Designing a Minibinder Against TonB

The target is the energy transducer TonB from Acinetobacter baumannii.

Target sequence: PAMQQEYSKAQSTQVEHDDVVQVSSVDVLSFGGLDYDDRELKQQNRLVELRIRINEKGQPINIQLRQSSGIQSLDERVIQAARKSRFKPHKINGRAVTIVVDFPVQLKLNRGR

Starting minibinder: DEEIEALKKRLAKFENVYSFPPELAKNIEKAEKLFERARPYLTEDQAEAFKDMIEYYKKRQQQ

Co-folded model of the target and the binder:
């Protein structure tokens, strides 16, 4: 059977041209530590949106800041936490693939409790 | 209820992470129904977080 040739062609087209799979979300296995003081939030919850390229092993290999919290030091901490994070590999037909996903991180006031 | 317990564990473990598992991100209606069922078992902060997650993904579907 010529099964191998057919699949190789389809896969090569998929892989090289940023034809990575764009997904709406990814399952998180661990997220790095995220330390911040409520005072740094200046009395408001803040949303950081990252765009993360995640390899077939669930490792982040590229992180882009899509939406800033408005405070650079917090953005940097969110990025560092994401770099230390691990995600569940995304599979198509049983094969893990590289994905790109927008990843929302909220910095919330802890109320001092 | 198995889904509610999974949600509570995720919210407790990943308070800052708004990314839904793909199952919920693909189906906002399911996520909204889960929120209504889970709401009595969530703290105010957890309920706000989950609601913000839902709103995040709803906005992105409209784009």
């Amino acid at each position: 059977p010529a099964m191998q040739q057919e699949y190789s062609k389809a896969q090569s087209t998929q892989v090289e041209h940023d034809d990575v799979v764009q997904v709406s979300s990814v399952d998180v296995l661990s997220f790095g530590g995220l330390d911040y003081d409520d005072r740094e939030l200046k009395q408001q919850n803040r949303l950081v949106e990252l765009r993360i390229r995640i390899n077939e092993k669930g490792q982040p290999i590229n992180i882009q800041l899509r939406q800033s919290s408005g405070i650079q030091s917090l953005d940097e901490r969110v990025i560092q936490a994401a770099r230390k994070s691990r995600f569940k590999p995304h599979k198509i037909n049983g094969r893990a693939v590289t994905i790109v996903v927008d990843f929302p991180v909220q910095l919330k006031l802890n109320r001092g409790r | 209820d198995e889904e509610i317990e999974a949600l509570k564990k995720r919210l407790a473990k990943f308070e800052n992470v708004y990314s839904f598992p793909p199952e919920l991100a693909k189906n906002i209606e399911k996520a909204e129904k889960l929120f209504e069922r889970a709401r009595p078992y969530l703290t105010e902060d957890q309920a706000e977080a989950f609601k913000d997650m839902i709103e995040y993904y709803k906005k992105r579907q409209q784009q």

All structures and changes in binding described here come from computation, and none has been measured.

1. What happens when the starting binder, our first template, takes aspartate 52 to asparagine, tyrosine 57 to glutamine and arginine 60 to glutamate? In its fourth helix, Asp52 grazes target Gln106 and Lys108, Tyr57 rests on target Ser25, and Arg60 forms salt bridges with target Glu49 and Asp102. Predicted binding is much weaker, and no reliable pose emerges. A glutamate facing two acidic residues probably repels them, though any of the mutations could contribute.

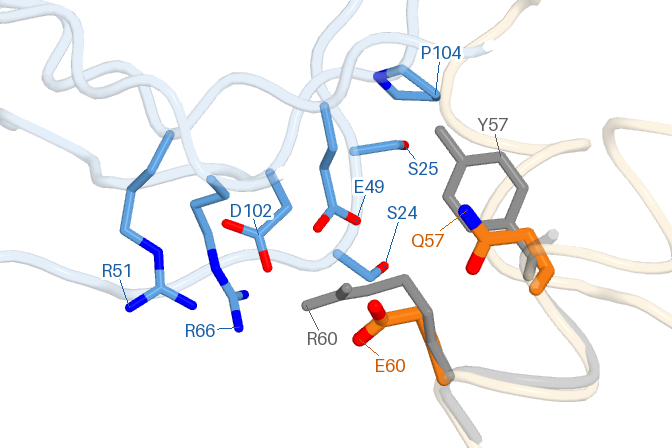
Arginine 60 to glutamate and tyrosine 57 to glutamine near target Ser25, Glu49 and Asp102, with old side chains gray, new ones orange and target residues blue. In every panel, a dashed line is a polar contact in that particular model; the text follows the consensus of the predictions, so the two can differ.

2. Alanine 49, in the same binder helix, has no steady contact with the target. What does changing it to tyrosine do? Predicted affinity is about the same. The ring lies against target Gln106 and binder Glu48 gains a hydrogen bond to target Asn45, but binder Asn16 loses several contacts. The gains and losses may cancel.

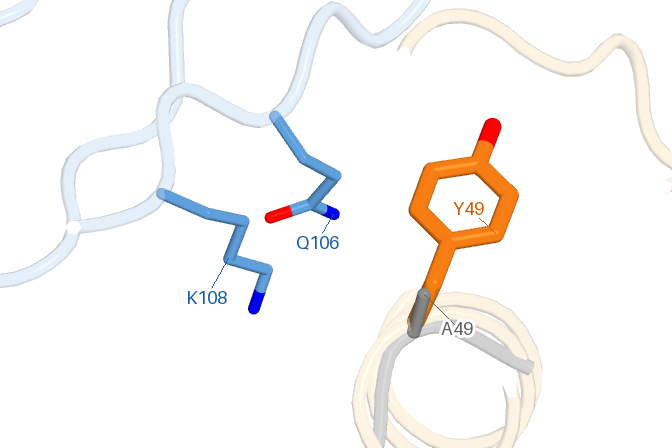
Alanine 49 to tyrosine, beside target Gln106 and Lys108.

3. How does the binder respond to phenylalanine 14 to lysine, phenylalanine 20 to tyrosine and tyrosine 56 to phenylalanine? In the binder's loop, Phe14 covers target Val28 through Phe31, and the backbone of Phe20 hydrogen-bonds to target Ser25. Tyr56, in the fourth helix, touches target Pro104 and hydrogen-bonds to target Glu49. The variant is a poorer predicted binder, with an uncertain placement. Putting a charge on a largely hydrophobic patch and removing a bonding hydroxyl are both plausible causes.

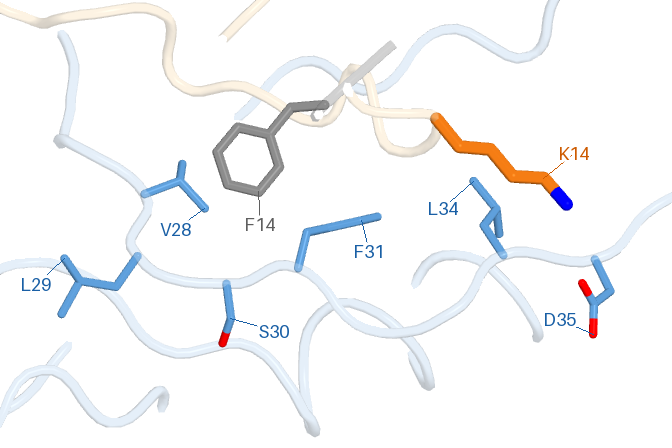
Phenylalanine 14 to lysine, with target Val28, Leu29, Ser30 and Phe31.

4. Binder Tyr56 lies against both Glu49 and Pro104 of the target, so what follows from tyrosine 56 to arginine? Predicted affinity decreases sharply, and the complex cannot be modelled with confidence. Arginine could in principle pair with the glutamate, but a flexible, charged chain is probably a poor substitute for a flat ring that holds a hydroxyl in place.

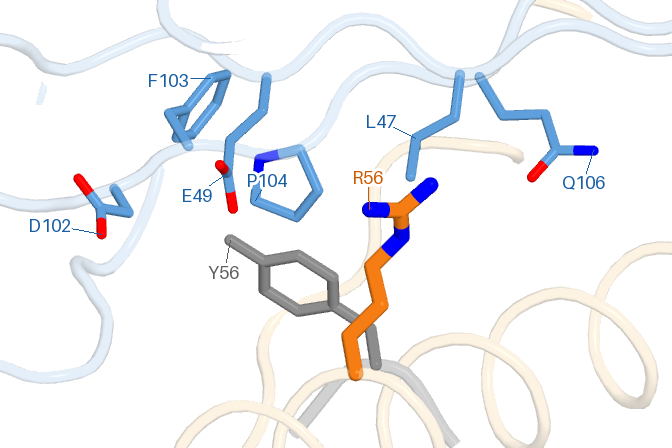
Tyrosine 56 to arginine, near target Glu49 and Pro104.

5. What about glutamate 48 to asparagine with arginine 60 to aspartate? Binder Glu48 forms a salt bridge with target Lys108, and Arg60 pairs with target Glu49 and Asp102. The modelled interaction gets far weaker, leaving no trustworthy pose. Both residues lose the charge that complements their partners. As in trial 1, an acid at position 60 is a likely culprit, but again it is not tested alone.

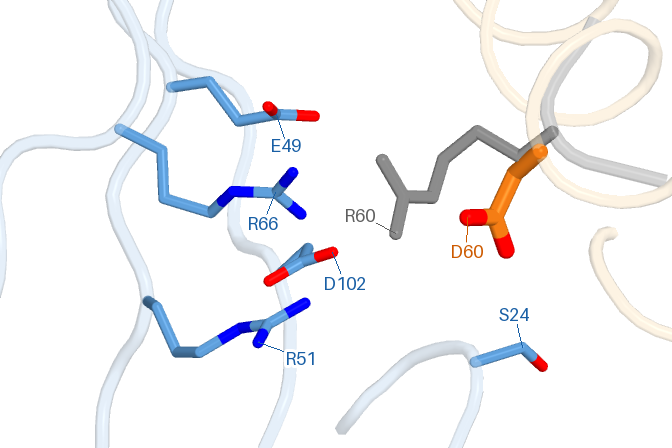
Arginine 60 to aspartate, near target Glu49, Arg51 and Asp102.

6. Binder Val17 sits against target Phe31 and Phe103, while Phe20 bonds through its backbone to target Ser25. How do valine 17 to leucine and phenylalanine 20 to serine fare? Predicted binding is much weaker, and the binder finds no convincing position. Leucine may fit the aromatic pair less well than compact valine, or serine may leave the loop without hydrophobic support.

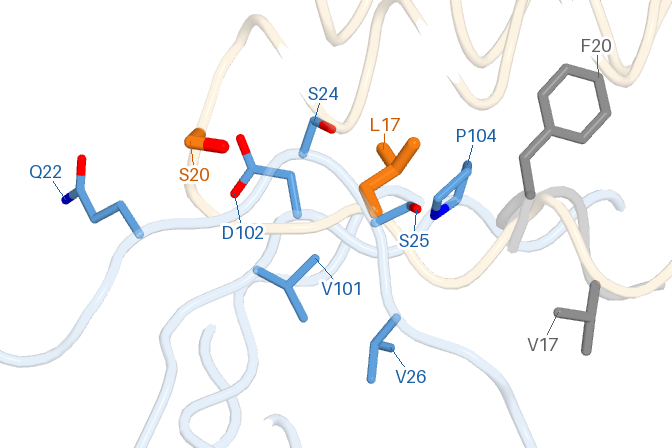
Valine 17 to leucine and phenylalanine 20 to serine, with target Ser25, Val26 and Pro104.

7. What comes of tyrosine 18 to methionine? This binder loop residue makes a backbone-to-backbone hydrogen bond with target Pro104 and lies over Pro104 and Gln106. Predicted affinity increases, and the variant becomes the template. Met18 keeps those contacts and also reaches target Leu47. Its flexible, nonpolar chain seems to follow the surface of the target's strands better than a rigid ring.

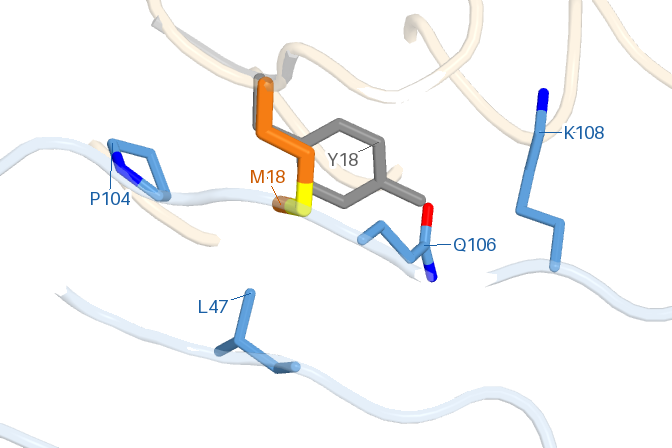
Tyrosine 18 to methionine, with target Leu47, Pro104 and Gln106.

8. Where do asparagine 16 to isoleucine and proline 22 to tyrosine lead? Binder Asn16 touches target Leu34 and hydrogen-bonds to target Tyr36 and Gln106. Pro22, in the binder's second helix, rests on target Val26 and Asp27. Predicted affinity is far lower, and the pose is unresolved. Isoleucine cannot make side-chain hydrogen bonds, and tyrosine exchanges proline's rigidity for bulk, so either could be responsible.

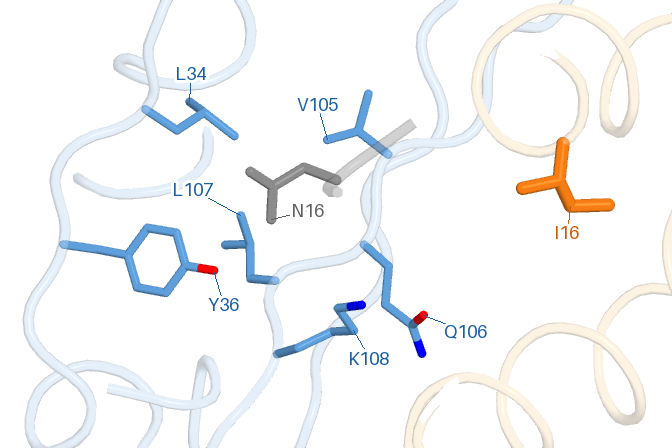
Asparagine 16 to isoleucine, near target Leu34, Tyr36 and Gln106.

9. In this template, binder Glu48 only brushes target Asn45, and Tyr57 leans on target Ser25. What is the effect of glutamate 48 to alanine with tyrosine 57 to phenylalanine? This is a much poorer predicted binder. Phe57 still meets Ser25, and Ala48 grazes target Lys108. Binder Ser19 gains a hydrogen bond to Ser25 but leaves target Phe103. These modest changes do not explain so large a drop.

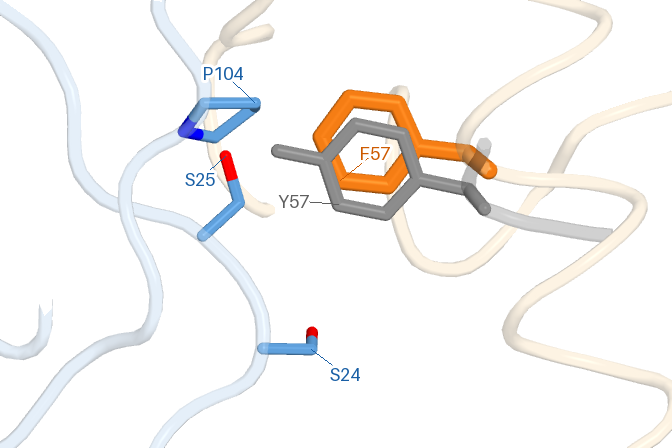
Tyrosine 57 to phenylalanine, beside target Ser24 and Ser25.

10. What does phenylalanine 14 to methionine do where the binder's ring spans target Val28, Leu29, Ser30 and Phe31? Predicted affinity decreases. Methionine keeps the other contacts but loses Leu29. This stretch of target loop appears to prefer a broad aromatic face to a narrow chain, which also fits the result with lysine in trial 3.

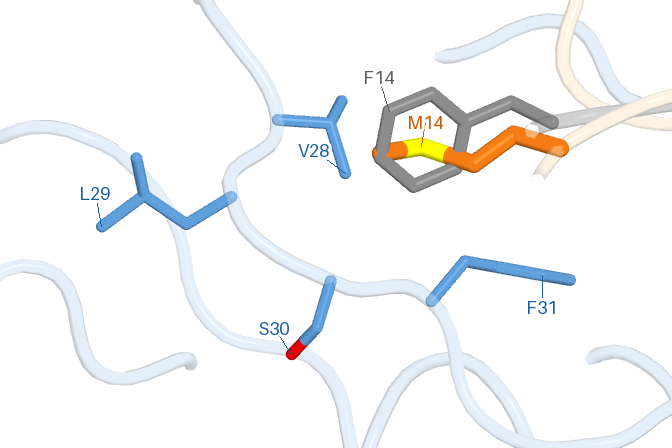
Phenylalanine 14 to methionine, against target Val28 through Phe31.

11. Suppose the binder takes lysine 13 to tyrosine, valine 17 to methionine and proline 22 to phenylalanine: what then? Lys13 skims target Leu29, Val17 contacts target Phe31 and Phe103, and Pro22 contacts target Val26 and Asp27. The modelled interaction gets much weaker, with no dependable arrangement of the chains. Every new side chain is bulkier, so crowding is possible, but it cannot be traced to one position.

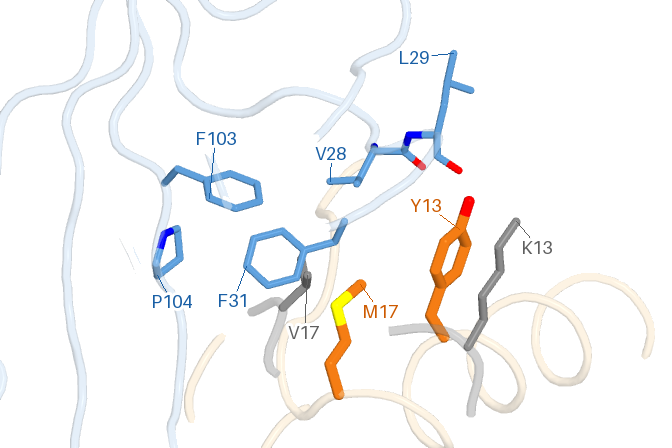
Valine 17 to methionine and lysine 13 to tyrosine, near target Leu29, Phe31 and Phe103.

12. Proline 40, in the binder's third helix, makes no lasting contact with the target. What if it changes to lysine? Predicted binding is essentially unchanged. Lys40 also stays clear of the target, so its charge presumably has no partner there.

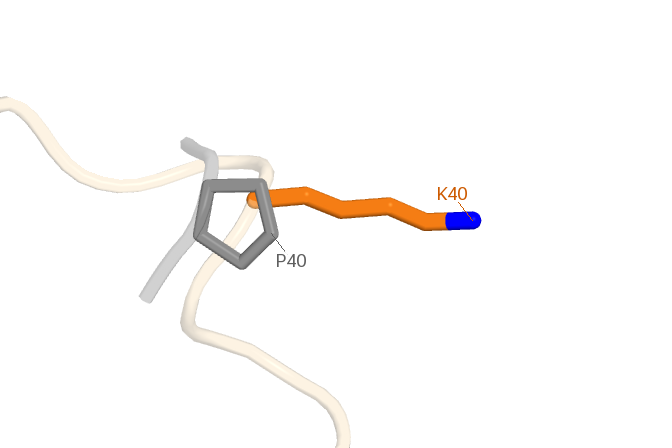
Proline 40 to lysine, with no target residue close enough to draw.

13. How do valine 17 to methionine, glutamate 48 to leucine and aspartate 52 to glutamine play out? Binder Val17 meets target Phe31 and Phe103, while Glu48 and Asp52 lightly touch target Asn45 and Gln106, respectively. Predicted affinity falls steeply. Met17 adds target Val28, Gln52 hydrogen-bonds to Gln106, and Leu48 has no steady partner. Meanwhile binder Phe14 comes away from target Leu29, Ser30 and Phe31. The longer Met17 may displace it, although removing two acids near the target's basic residues could also matter.

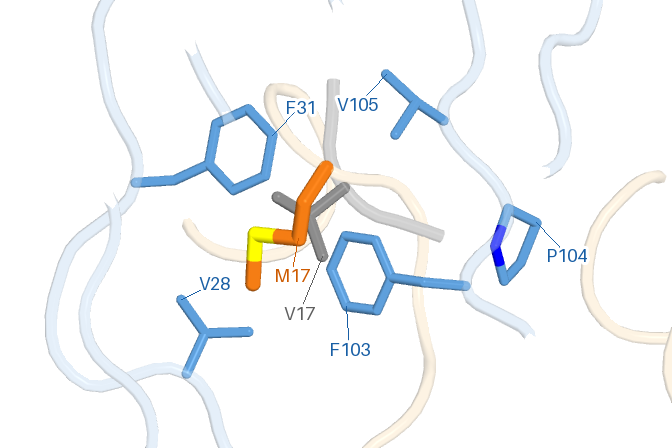
Valine 17 to methionine, among target Val28, Phe31 and Phe103.

14. Binder Tyr57 rests on target Ser25, and Arg60 bridges target Glu49 and Asp102. What results from tyrosine 57 to phenylalanine with arginine 60 to lysine? Predicted binding is weaker. The Ser25 contact and both salt bridges survive, but binder Ser19 loses target Phe103, and binder Pro22 loses target Val26 and Asp27. Trial 9 shares both Phe57 and the loss at Ser19, which casts suspicion on removing this hydroxyl without proving it.

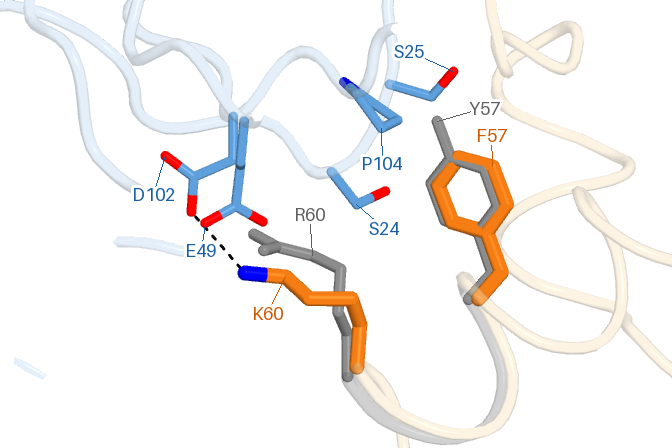
Arginine 60 to lysine and tyrosine 57 to phenylalanine, with target Ser25, Glu49 and Asp102.

15. What does tyrosine 56 to phenylalanine do by itself, where the binder's ring touches target Pro104 and its hydroxyl bonds to target Glu49? Predicted affinity is much lower. Phe56 stays on Pro104 but loses all contact with Glu49. Only the hydroxyl has been removed, so its hydrogen bond is very likely important. Taken with trial 4, this suggests the site needs ring and hydroxyl together.

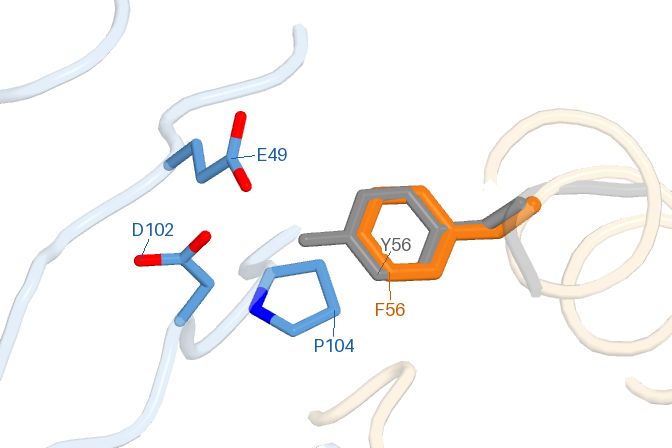
Tyrosine 56 to phenylalanine, with target Glu49, Asp102 and Pro104.

16. What follows from phenylalanine 20 to methionine, aspartate 45 to valine and glutamate 48 to leucine? Binder Phe20 has its backbone bond to target Ser25, Asp45 grazes target Lys108 and Arg111, and Glu48 grazes target Asn45. The modelled interaction gets weaker. Met20 loses the bond and only skims target Ser25 and Val26, while Val45 and Leu48 make no steady contact. The missing bond, the reduced negative charge, or both may account for it.

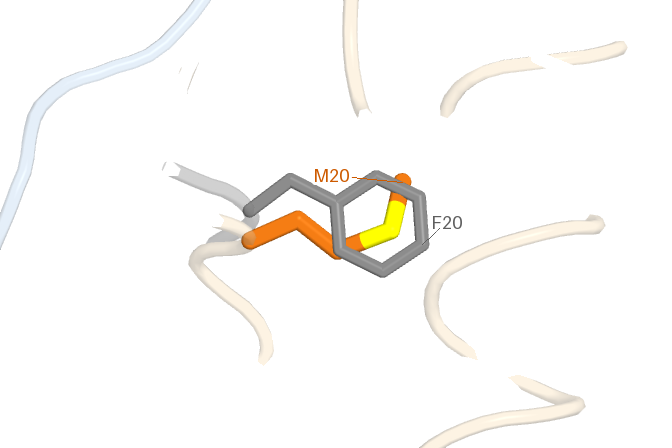
Phenylalanine 20 to methionine, with no target residue close enough to draw.

17. What happens with glutamate 15 to glycine, serine 19 to methionine and arginine 60 to lysine? Binder Glu15 has no steady partner, Ser19 touches target Phe103 and bonds to the backbone of target Val26, and Arg60 pairs with target Glu49 and Asp102. Predicted binding is far stronger, and all three mutations enter the template. Met19 nestles among target Val28, Phe31, Phe103 and Val105, Lys60 keeps both salt bridges, and Gly15 brushes target Lys108. Binder Asn16 trades some contacts for backbone bonds to target Tyr36 and Lys108. Filling the hydrophobic patch is an attractive explanation, and glycine may let the loop adjust, but neither is tested separately.

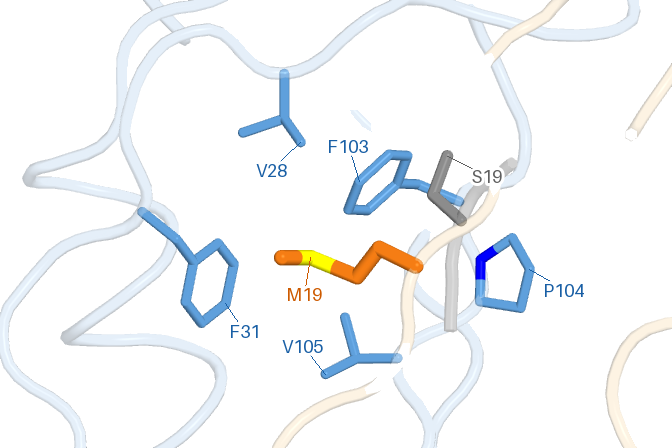
Serine 19 to methionine, with target Val28, Phe31, Phe103 and Val105.

18. Binder Phe20 now just reaches target Val26, and Ala49 lies against target Lys108. What do phenylalanine 20 to leucine and alanine 49 to aspartate bring? Predicted affinity is higher, and this variant takes over as the template. Asp49 forms salt bridges with target Lys108 and Arg111 and hydrogen-bonds to target Gln106, while Leu20 restores the backbone bond to target Ser25. The pose shifts, giving the binder's loop new backbone bonds to Gln106 but costing binder Arg10 its salt bridge with target Asp27. An acid plausibly suits this basic patch, though the credit may be shared.

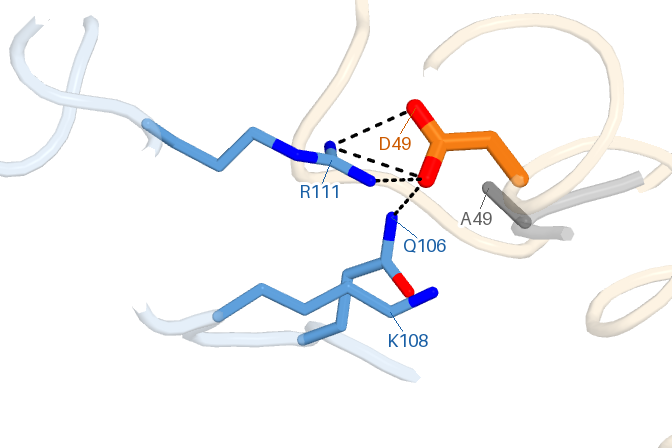
Alanine 49 to aspartate, near target Gln106, Lys108 and Arg111.

19. Neither Pro40 nor Glu44 of the binder holds a steady contact with the target. How do proline 40 to lysine and glutamate 44 to proline turn out? Predicted affinity stays about level, so the template is retained. Neither new residue engages the target, probably because both lie outside the interface.

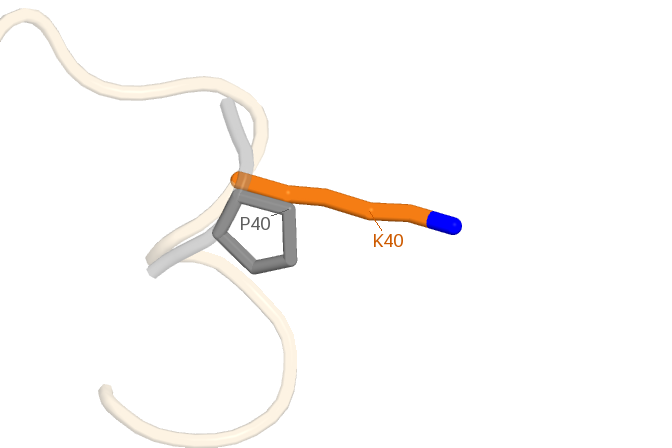
Proline 40 to lysine, with no target residue within drawing range.

The best design is the template from trial 18, a far better predicted binder than the start, with a confidently modelled interface. It carries Gly15, Met18, Met19, Leu20, Asp49 and Lys60.

Final minibinder: DEEIEALKKRLAKFGNVMMLPPELAKNIEKAEKLFERARPYLTEDQAEDFKDMIEYYKKKQQQ

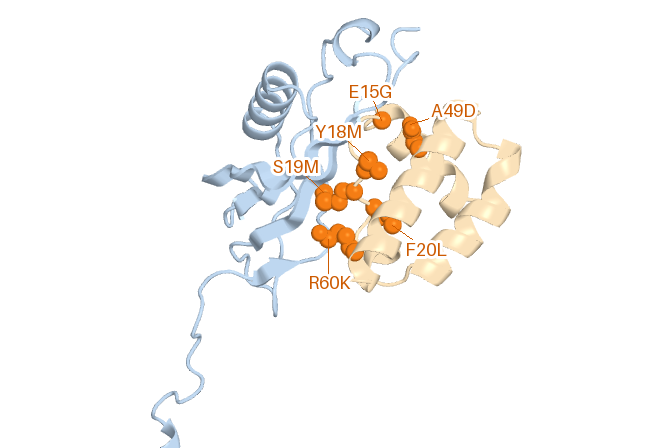
The final complex, with the target pale blue, the binder pale orange and side chains that differ from the start as orange spheres.

What, then, does TonB want from a binder? The predictions favor a loop that makes backbone hydrogen bonds to target Pro104, Gln106 and Ser25 and covers the nearby hydrophobic surface. That means an aromatic ring at binder position 14, against target Val28 through Phe31, and a compact valine at 17, against target Phe31 and Phe103. Flexible, nonpolar methionines suit 18, over target Pro104, and probably 19, on target Phe103. Gly15, Asn16, Leu20 and Pro22 accompany them, though none is tested alone.

Along the binder's fourth helix, the predictions favor tyrosine at 56 for target Glu49 and Pro104, and probably tyrosine at 57, which ends up bonded to the backbone of target Ser24. Position 60 calls for a positive charge facing target Glu49 and Asp102, while acids at 45, 48, 49 and 52 complement the patch formed by target Lys108 and Arg111. The clearest things to avoid are losing the hydroxyl at 56 or the ring at 14. On the evidence of combined mutations, the predictions also disfavor an acid at 60, larger side chains at 17 or 22, and stripping negative charge from around 48.